# Binder variants against a Clostridium DUF3224 protein

The target is a DUF3224 domain-containing protein from Clostridium.

Target sequence: MTKIYDVVLNAPFGSQQGRITFVINGESLTGAIDGMGFKSKFNNGRIHGNNFEFSGEIKILLAKLKYSAKGILNGNLLSASVDTKYGTFSVTGSLISQS

Starting binder sequence: SEEEERRRAERYYRRKAERLYRRIRRYVHRYVRRQGADLSAEEIEEVIARKRRKLLRKIREHGEEPEQKIGAEVLMILDVVHEVKQRVAALLRQ

Predicted starting complex, target first:
């Protein structure tokens, strides 16, 4: 099952738009995030009921940023928090495609 | 034209970067004022300037596309906020 969400990351410097693709197979969660000029895949996610988590690393101009995301898929709505060395950011989103 | 589309994309991302820069300057100056820390406006601007010089050097060295430049600007902005908060925390411990 593949689900694609349009998402918004809320930050002190303003909201940033992006997109998350989830590929769900049992409790295994893989996929990709796309936004702000970068794309990053993850293959270590878990989903149990409506609760998901995954982590990864993004690379821009040789800089690397590790992140850990946890959240809820509730119907067409997504809500999550993302932990980084710069702090924790909230993410909200809505489903735009599934197959 | 592919050349016209590239120029339009560069203008769009440059404007977006400028908007982000203005927002972060406002945010960090306000943050420091609210904390009551003894970190001057000139010291804050020095942090921003140093981080921006580092970013411009990386862009020159790697020749990234306009879209990737926005991502790099965002990371630089996060670095500015991080360093300002660390300096404030250090001052408040004194």
């Amino acid at each position: 099952m593949t689900k694609i969400y349009d998402v918004v990351l809320n930050a002190p410097f303003g909201s940033q738009q992006g997109r998350i693709t989830f590929v769900i197979n049992g409790e295994s969660l893989t996929g990709a995030i796309d936004g702000m000029g970068f794309k990053s895949k993850f293959n270590n996610g878990r989903i149990h009921g409506n609760n998901f988590e995954f982590s990864g690393e993004i690379k821009i101009l040789l800089a690397k940023l590790k992140y850990s995301a946890k959240g809820i898929l509730n119907g067409n709505l997504l809500s999550a928090s993302v932990d980084t060395k710069y702090g924790t950011f909230s993410v909200t989103g809505s489903l735009i495609s599934q197959s | 034209s592919e050349e016209e589309e590239r120029r339009r994309a560069e203008r769009y991302y440059r404007r977006k970067a400028e908007r982000l820069y203005r927002r972060i300057r406002r945010y960090v100056h306000r943050y420091v004022r609210r904390q009551g820390a003894d970190l001057s406006a000139e010291e804050i601007e020095e942090v921003i300037a140093r981080k921006r010089r580092k970013l411009l050097r990386k862009i020159r060295e790697h020749g990234e596309e306009p879209e990737q430049k926005i991502g790099a600007e965002v990371l630089m902005i996060l670095d500015v906020v991080h360093e300002v908060k660390q300096r404030v925390a250090a001052l408040l411990r004194q």

All structures and binding outcomes here are computed predictions, and none has been measured in an experiment.

## Y27→M

How would Y27→M in the binder change the interaction with the target?

Result: It is predicted to weaken it. In the starting design, Y27 on binder helix 1 rests against the target's P12, while the methionine variant has no reliable bound structure. Aromatic rings stack well on proline, so the flexible methionine may be a poor replacement for that flat surface. The starting design remains the running best.

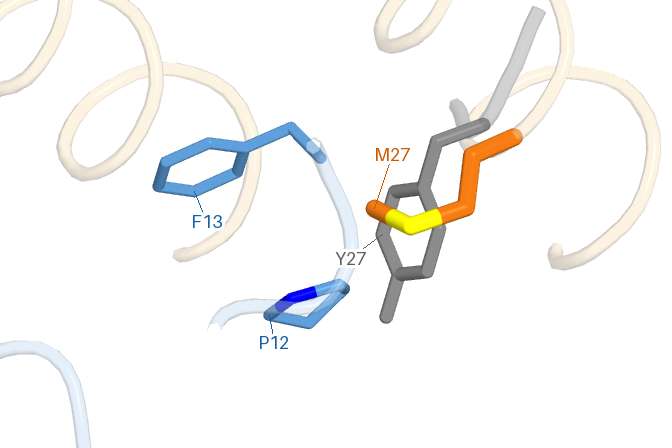
Y27→M is shown near target P12 and F13, with the old side chain gray, the new one orange and the target's residues blue. The close-ups each come from a single predicted structure, whose polar contacts are dashed; the text follows the consensus of the predictions, so the two can differ.

## L78→P + D79→E

Is L78→P + D79→E likely to make the binder stickier toward the target?

Result: No, it is predicted to be less sticky. On binder helix 3, L78 contacts target F13, Y86 and F89, and D79 hydrogen-bonds to that same tyrosine. The variant cannot be placed confidently on the target. Proline tends to disrupt helices, which offers a plausible cause, but its effect cannot be separated from that of the longer glutamate. Neither substitution is kept.

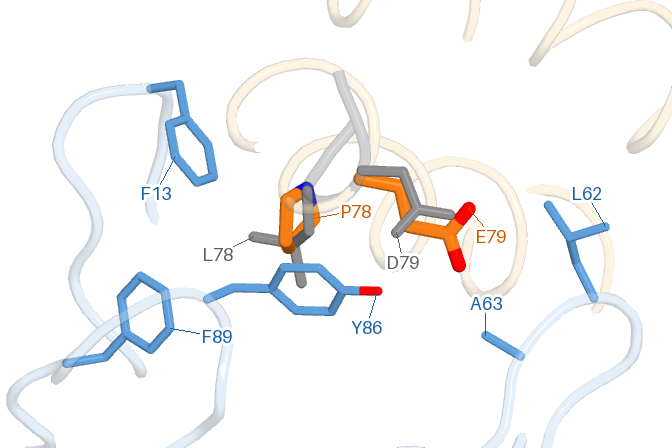
L78→P + D79→E is shown with target F13, L62, A63, Y86 and F89.

## G71→W

G71→W: keep or toss, binding-wise?

Result: Either. Predicted binding is about the same. G71 on binder helix 3 makes a backbone hydrogen bond with target M36. Tryptophan also bonds to that backbone and lies against target Q16, M36, F38 and I60, but binder V74 loses contact with M36. The new packing may be offset by this disturbance. The running best retains glycine.

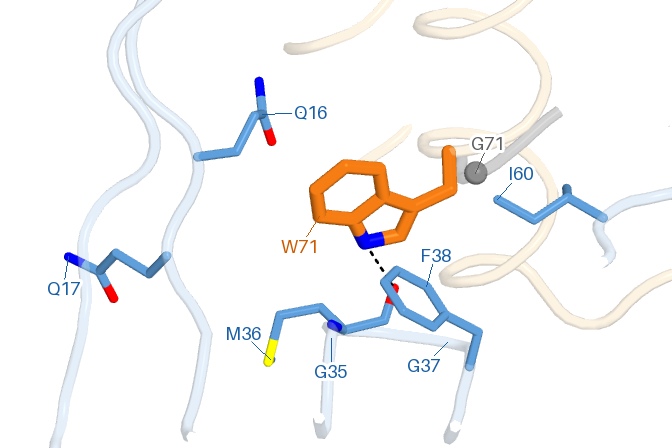
G71→W is shown among target residues including Q16, M36, F38 and I60.

## L78→R + D79→S

Would L78→R + D79→S be a gain or a loss for binding to the target?

Result: A predicted loss. The binder's L78 and D79 both meet target Y86, whereas the variant's position on the target is uncertain. Arginine brings a charge to a site where leucine suits the surrounding aromatic rings, and serine may be too short to reproduce the aspartate's hydrogen bond. Either could contribute, and both are dropped.

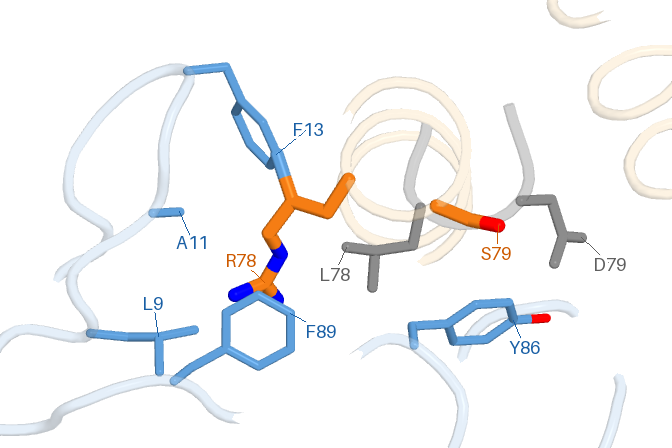
L78→R + D79→S is shown with target L9, A11, F13, Y86 and F89.

## K58→E

How would K58→E change the interaction with the target?

Result: It is predicted to strengthen it. K58 on binder helix 2 only grazes target L61, while glutamate settles against the neighboring target L62. Leucine cannot form a salt bridge, so this contact gives no reason to think a negative charge is needed, and it does not fully explain the gain. The variant becomes the running best.

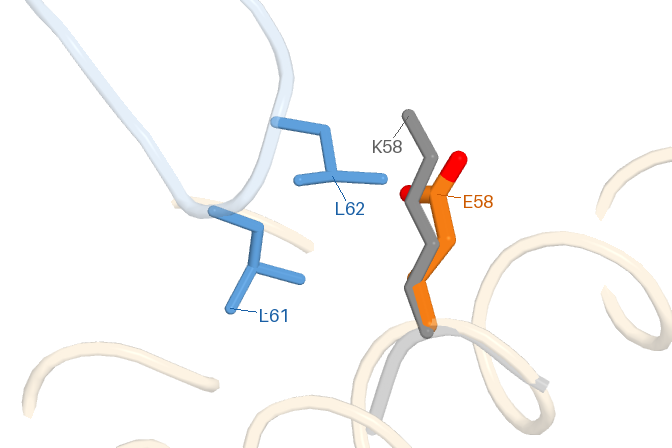
K58→E is shown beside target L61 and L62.

## I77→A

Is I77→A likely to make the binder stickier toward the target?

Result: Yes, it is predicted to be stickier. Isoleucine and alanine at this helix 3 position both touch target F13. The smaller side chain may let that ring sit more comfortably against the binder. The gain comes even though binder E64 loses contact with target L61 and binder D79 loses its hydrogen bond to target Y86. A77 joins E58 in the running best.

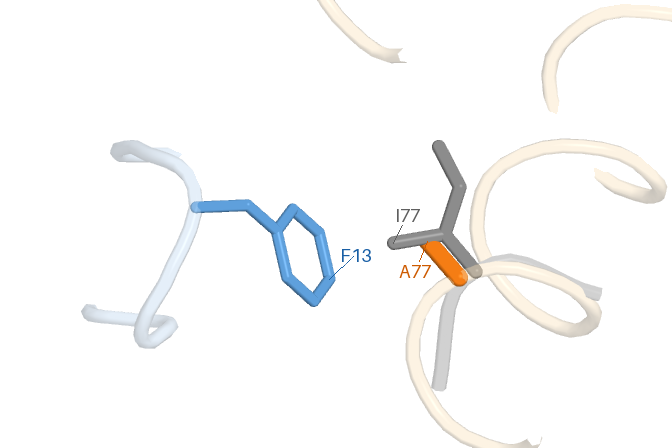
I77→A is shown beside target F13.

## G63→K + G71→F

G63→K + G71→F: keep or toss, binding-wise?

Result: Toss; predicted binding worsens greatly. G63, in the binder loop before helix 3, brushes target L61, and lysine there finds no lasting partner. Binder G71 lightly touches target M36 and I60, while phenylalanine presses against both and against F38. Binder E64 and V74 also gain contacts, with target L61 and Q16 respectively.

These added contacts do not explain the loss. The loop may need glycine's backbone freedom, but neither substitution is tested alone. The running best keeps both glycines.

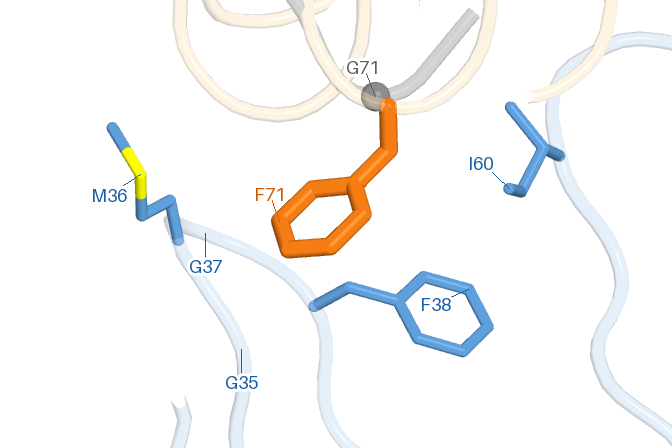
G71→F is shown among target G35, M36, G37, F38 and I60.

## H62→Q + H82→F

Would H62→Q + H82→F be a gain or a loss for binding to the target?

Result: Neither one, by prediction. On binder helix 2, H62 touches target L62, and glutamine reaches target L61 as well. On helix 3, phenylalanine at 82 lies against target Y86 as histidine does, and binder D79 regains its hydrogen bond to that tyrosine. Both replacements appear to do much the same job as the histidines. The running best is unchanged.

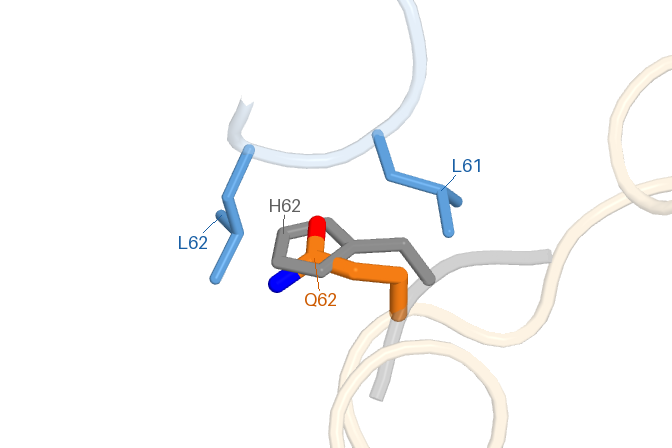
H62→Q is shown beside target L61 and L62.

## L20→I + E58→F

How would L20→I + E58→F change the interaction with the target?

Result: It is predicted to weaken it severely. In the running best, L20 on helix 1 contacts target F13 and E58 on helix 2 contacts target L62. No dependable binding arrangement emerges for the variant. Isoleucine branches close to the backbone and may fit F13 poorly, or phenylalanine may be too bulky at 58, but the pair leaves the cause open. Neither is carried forward.

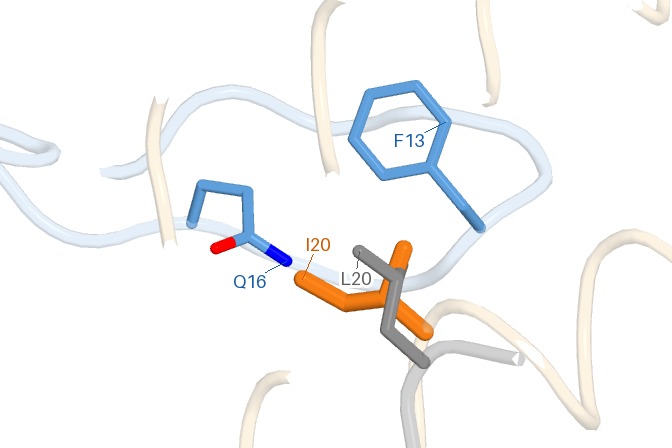
L20→I is shown near target F13 and Q16.

## D79→L

Is D79→L likely to make the binder stickier toward the target?

Result: No, it is predicted to be far less sticky. Both side chains at this helix 3 position lie against target Y86. The running best already lacks the hydrogen bond to that tyrosine, so the contacts do not account for the drop. A small polar group may suit the surroundings of the tyrosine hydroxyl better than leucine does. D79 stays.

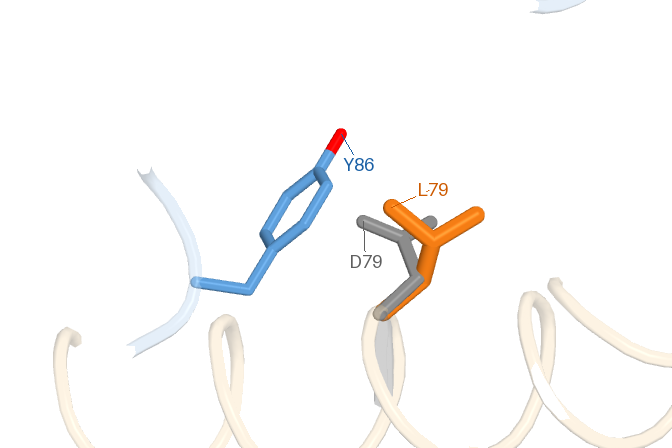
D79→L is shown beside target Y86.

## I24→M + H62→F

I24→M + H62→F: keep or toss, binding-wise?

Result: Keep; predicted binding improves. The partners stay the same, with position 24 on binder helix 1 meeting target F13 and position 62 on helix 2 meeting target L62. Flexible methionine may mold to the aromatic ring better than isoleucine, and phenylalanine is chemically compatible with leucine, but this variant cannot assign the gain to either. Both enter the running best.

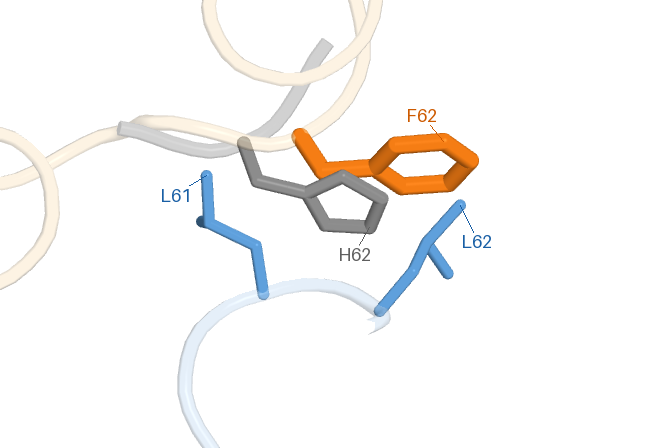
H62→F is shown beside target L61 and L62.

## E58→R

Would E58→R be a gain or a loss for binding to the target?

Result: Neither one; computed binding is about level. On binder helix 2, glutamate contacts target L62, while arginine contacts target A63 instead. Since reversing the charge makes little difference, the earlier gain from K58→E is unlikely to reflect a need for an acidic residue. The running best retains E58.

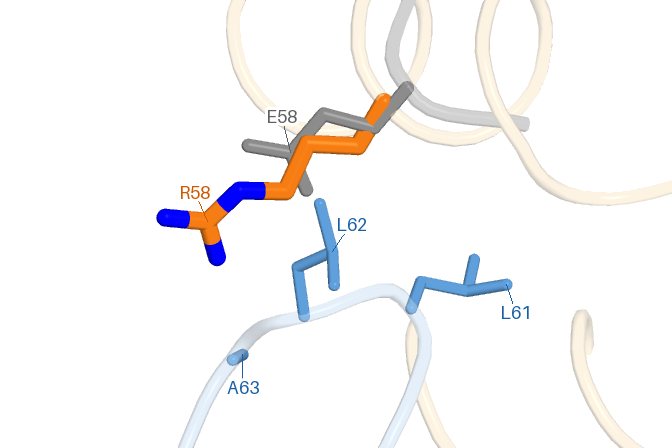
E58→R is shown near target L61, L62 and A63.

## R23→K + F62→M

How would R23→K + F62→M change the interaction with the target?

Result: It is not expected to change it much. On binder helix 1, lysine preserves arginine's contact with target F13, plausibly because both offer a long, positively charged side chain. Methionine at 62 keeps the contact with target L62 and adds L61, and binder Y27 now reaches target F13. The extra contacts bring no clear benefit, and the running best stands.

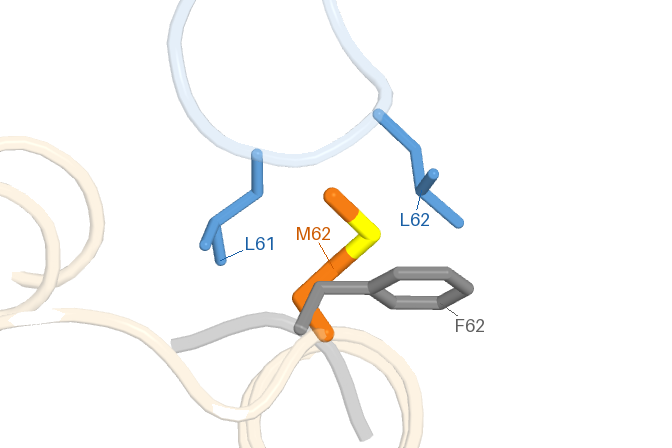
F62→M is shown beside target L61 and L62.

## F62→D

Is F62→D likely to make the binder stickier toward the target?

Result: No, predicted binding is essentially unchanged. Binder F62 and E58 both touch target L62, but aspartate holds no consistent contact and E58 loses its own. Meanwhile, binder E64 meets target L61, and binder G71 and H82 gain hydrogen bonds to the backbones of target M36 and Y86 respectively.

These gains may compensate, or the ring at 62 may matter little. The latter would point to M24 as the source of the earlier paired gain, though it is never tested alone. F62 stays in the running best.

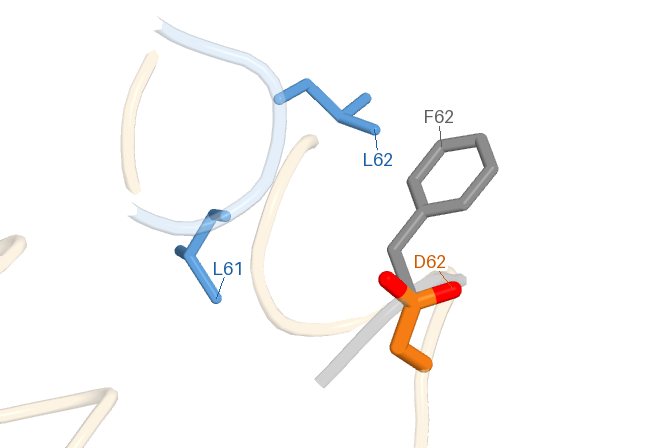
F62→D is shown near target L61 and L62.

## V81→L

V81→L: keep or toss, binding-wise?

Result: Keep; modelled binding improves. Valine and leucine at this helix 3 position both contact target P12 and F13. Leucine reaches farther and favors a helix more, either of which could help. Elsewhere, binder Y27, E67 and Q68 gain contacts with target F13, M36 and G37 respectively, while binder L78 loses contact with F13, suggesting that the interface resettles. L81 enters the running best.

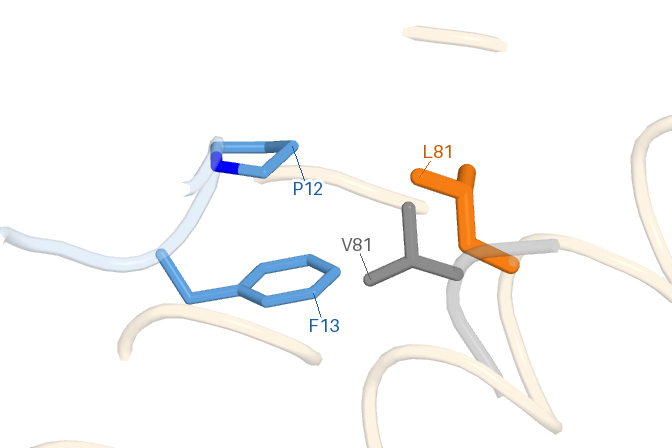
V81→L is shown beside target P12 and F13.

## I70→T + L81→G

Would I70→T + L81→G be a gain or a loss for binding to the target?

Result: A large predicted loss. On binder helix 3, I70 lies against target M36 and L81 against target P12 and F13. The variant yields no trustworthy bound structure. Both substitutions remove nonpolar surface, and glycine can also loosen a helix, so either or both may be responsible. Neither is kept.

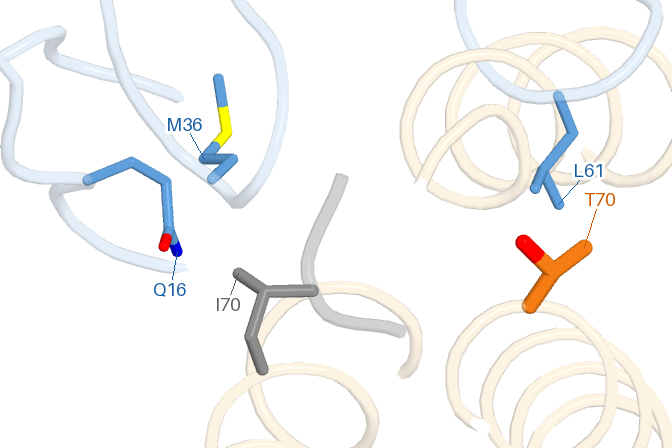
I70→T is shown near target Q16, M36 and L61, with the variant overlaid on the earlier design's pose.

## The final design

The best design overall carries I24→M + K58→E + H62→F + I77→A + V81→L. It is predicted to bind far better than the starting design, and its interface is modelled with confidence.

Final binder sequence: SEEEERRRAERYYRRKAERLYRRMRRYVHRYVRRQGADLSAEEIEEVIARKRRKLLREIREFGEEPEQKIGAEVLMALDVLHEVKQRVAALLRQ

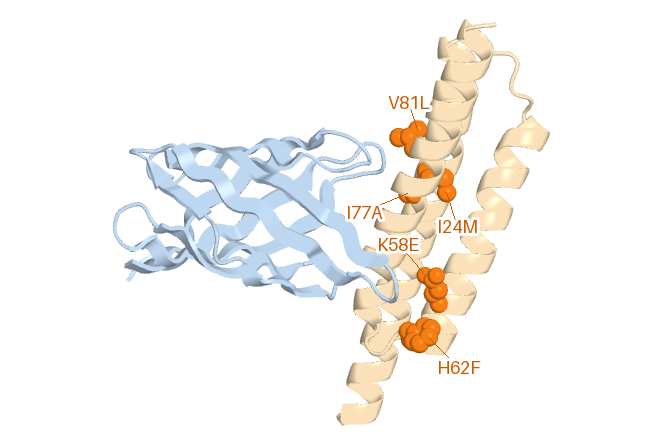
The final complex is shown with the target pale blue, the binder pale orange and the side chains that differ from the start as orange spheres.

## What this target wants from a binder

The predictions favor a fitted, largely nonpolar surface around the target's P12 and F13 loop. Binder L20, R23, M24 and Y27 supply it from helix 1, and A77 and L81 from helix 3. Each position has its own preference: tyrosine over methionine at 27, alanine over isoleucine at 77, and leucine over valine at 81.

At target Y86 and F89, the predictions favor keeping the hydrophobic binder L78, with the small, polar D79 beside the tyrosine. Around target M36, they support retaining nonpolar binder I70 and V74 along with G71, whose backbone makes a hydrogen bond. Tryptophan at 71 is tolerated without a gain.

The target's L61 and L62 loop appears more permissive. Glutamate and arginine fare alike at binder position 58, and position 62 accepts side chains as different as phenylalanine and aspartate.

The predictions argue directly against leucine at 79. On the weaker evidence of paired substitutions, they also discourage proline or arginine at 78, trimming the side chains at 70 and 81, replacing the glycines at 63 and 71 together, and combining isoleucine at 20 with phenylalanine at 58. Extra contacts alone do not ensure better predicted binding.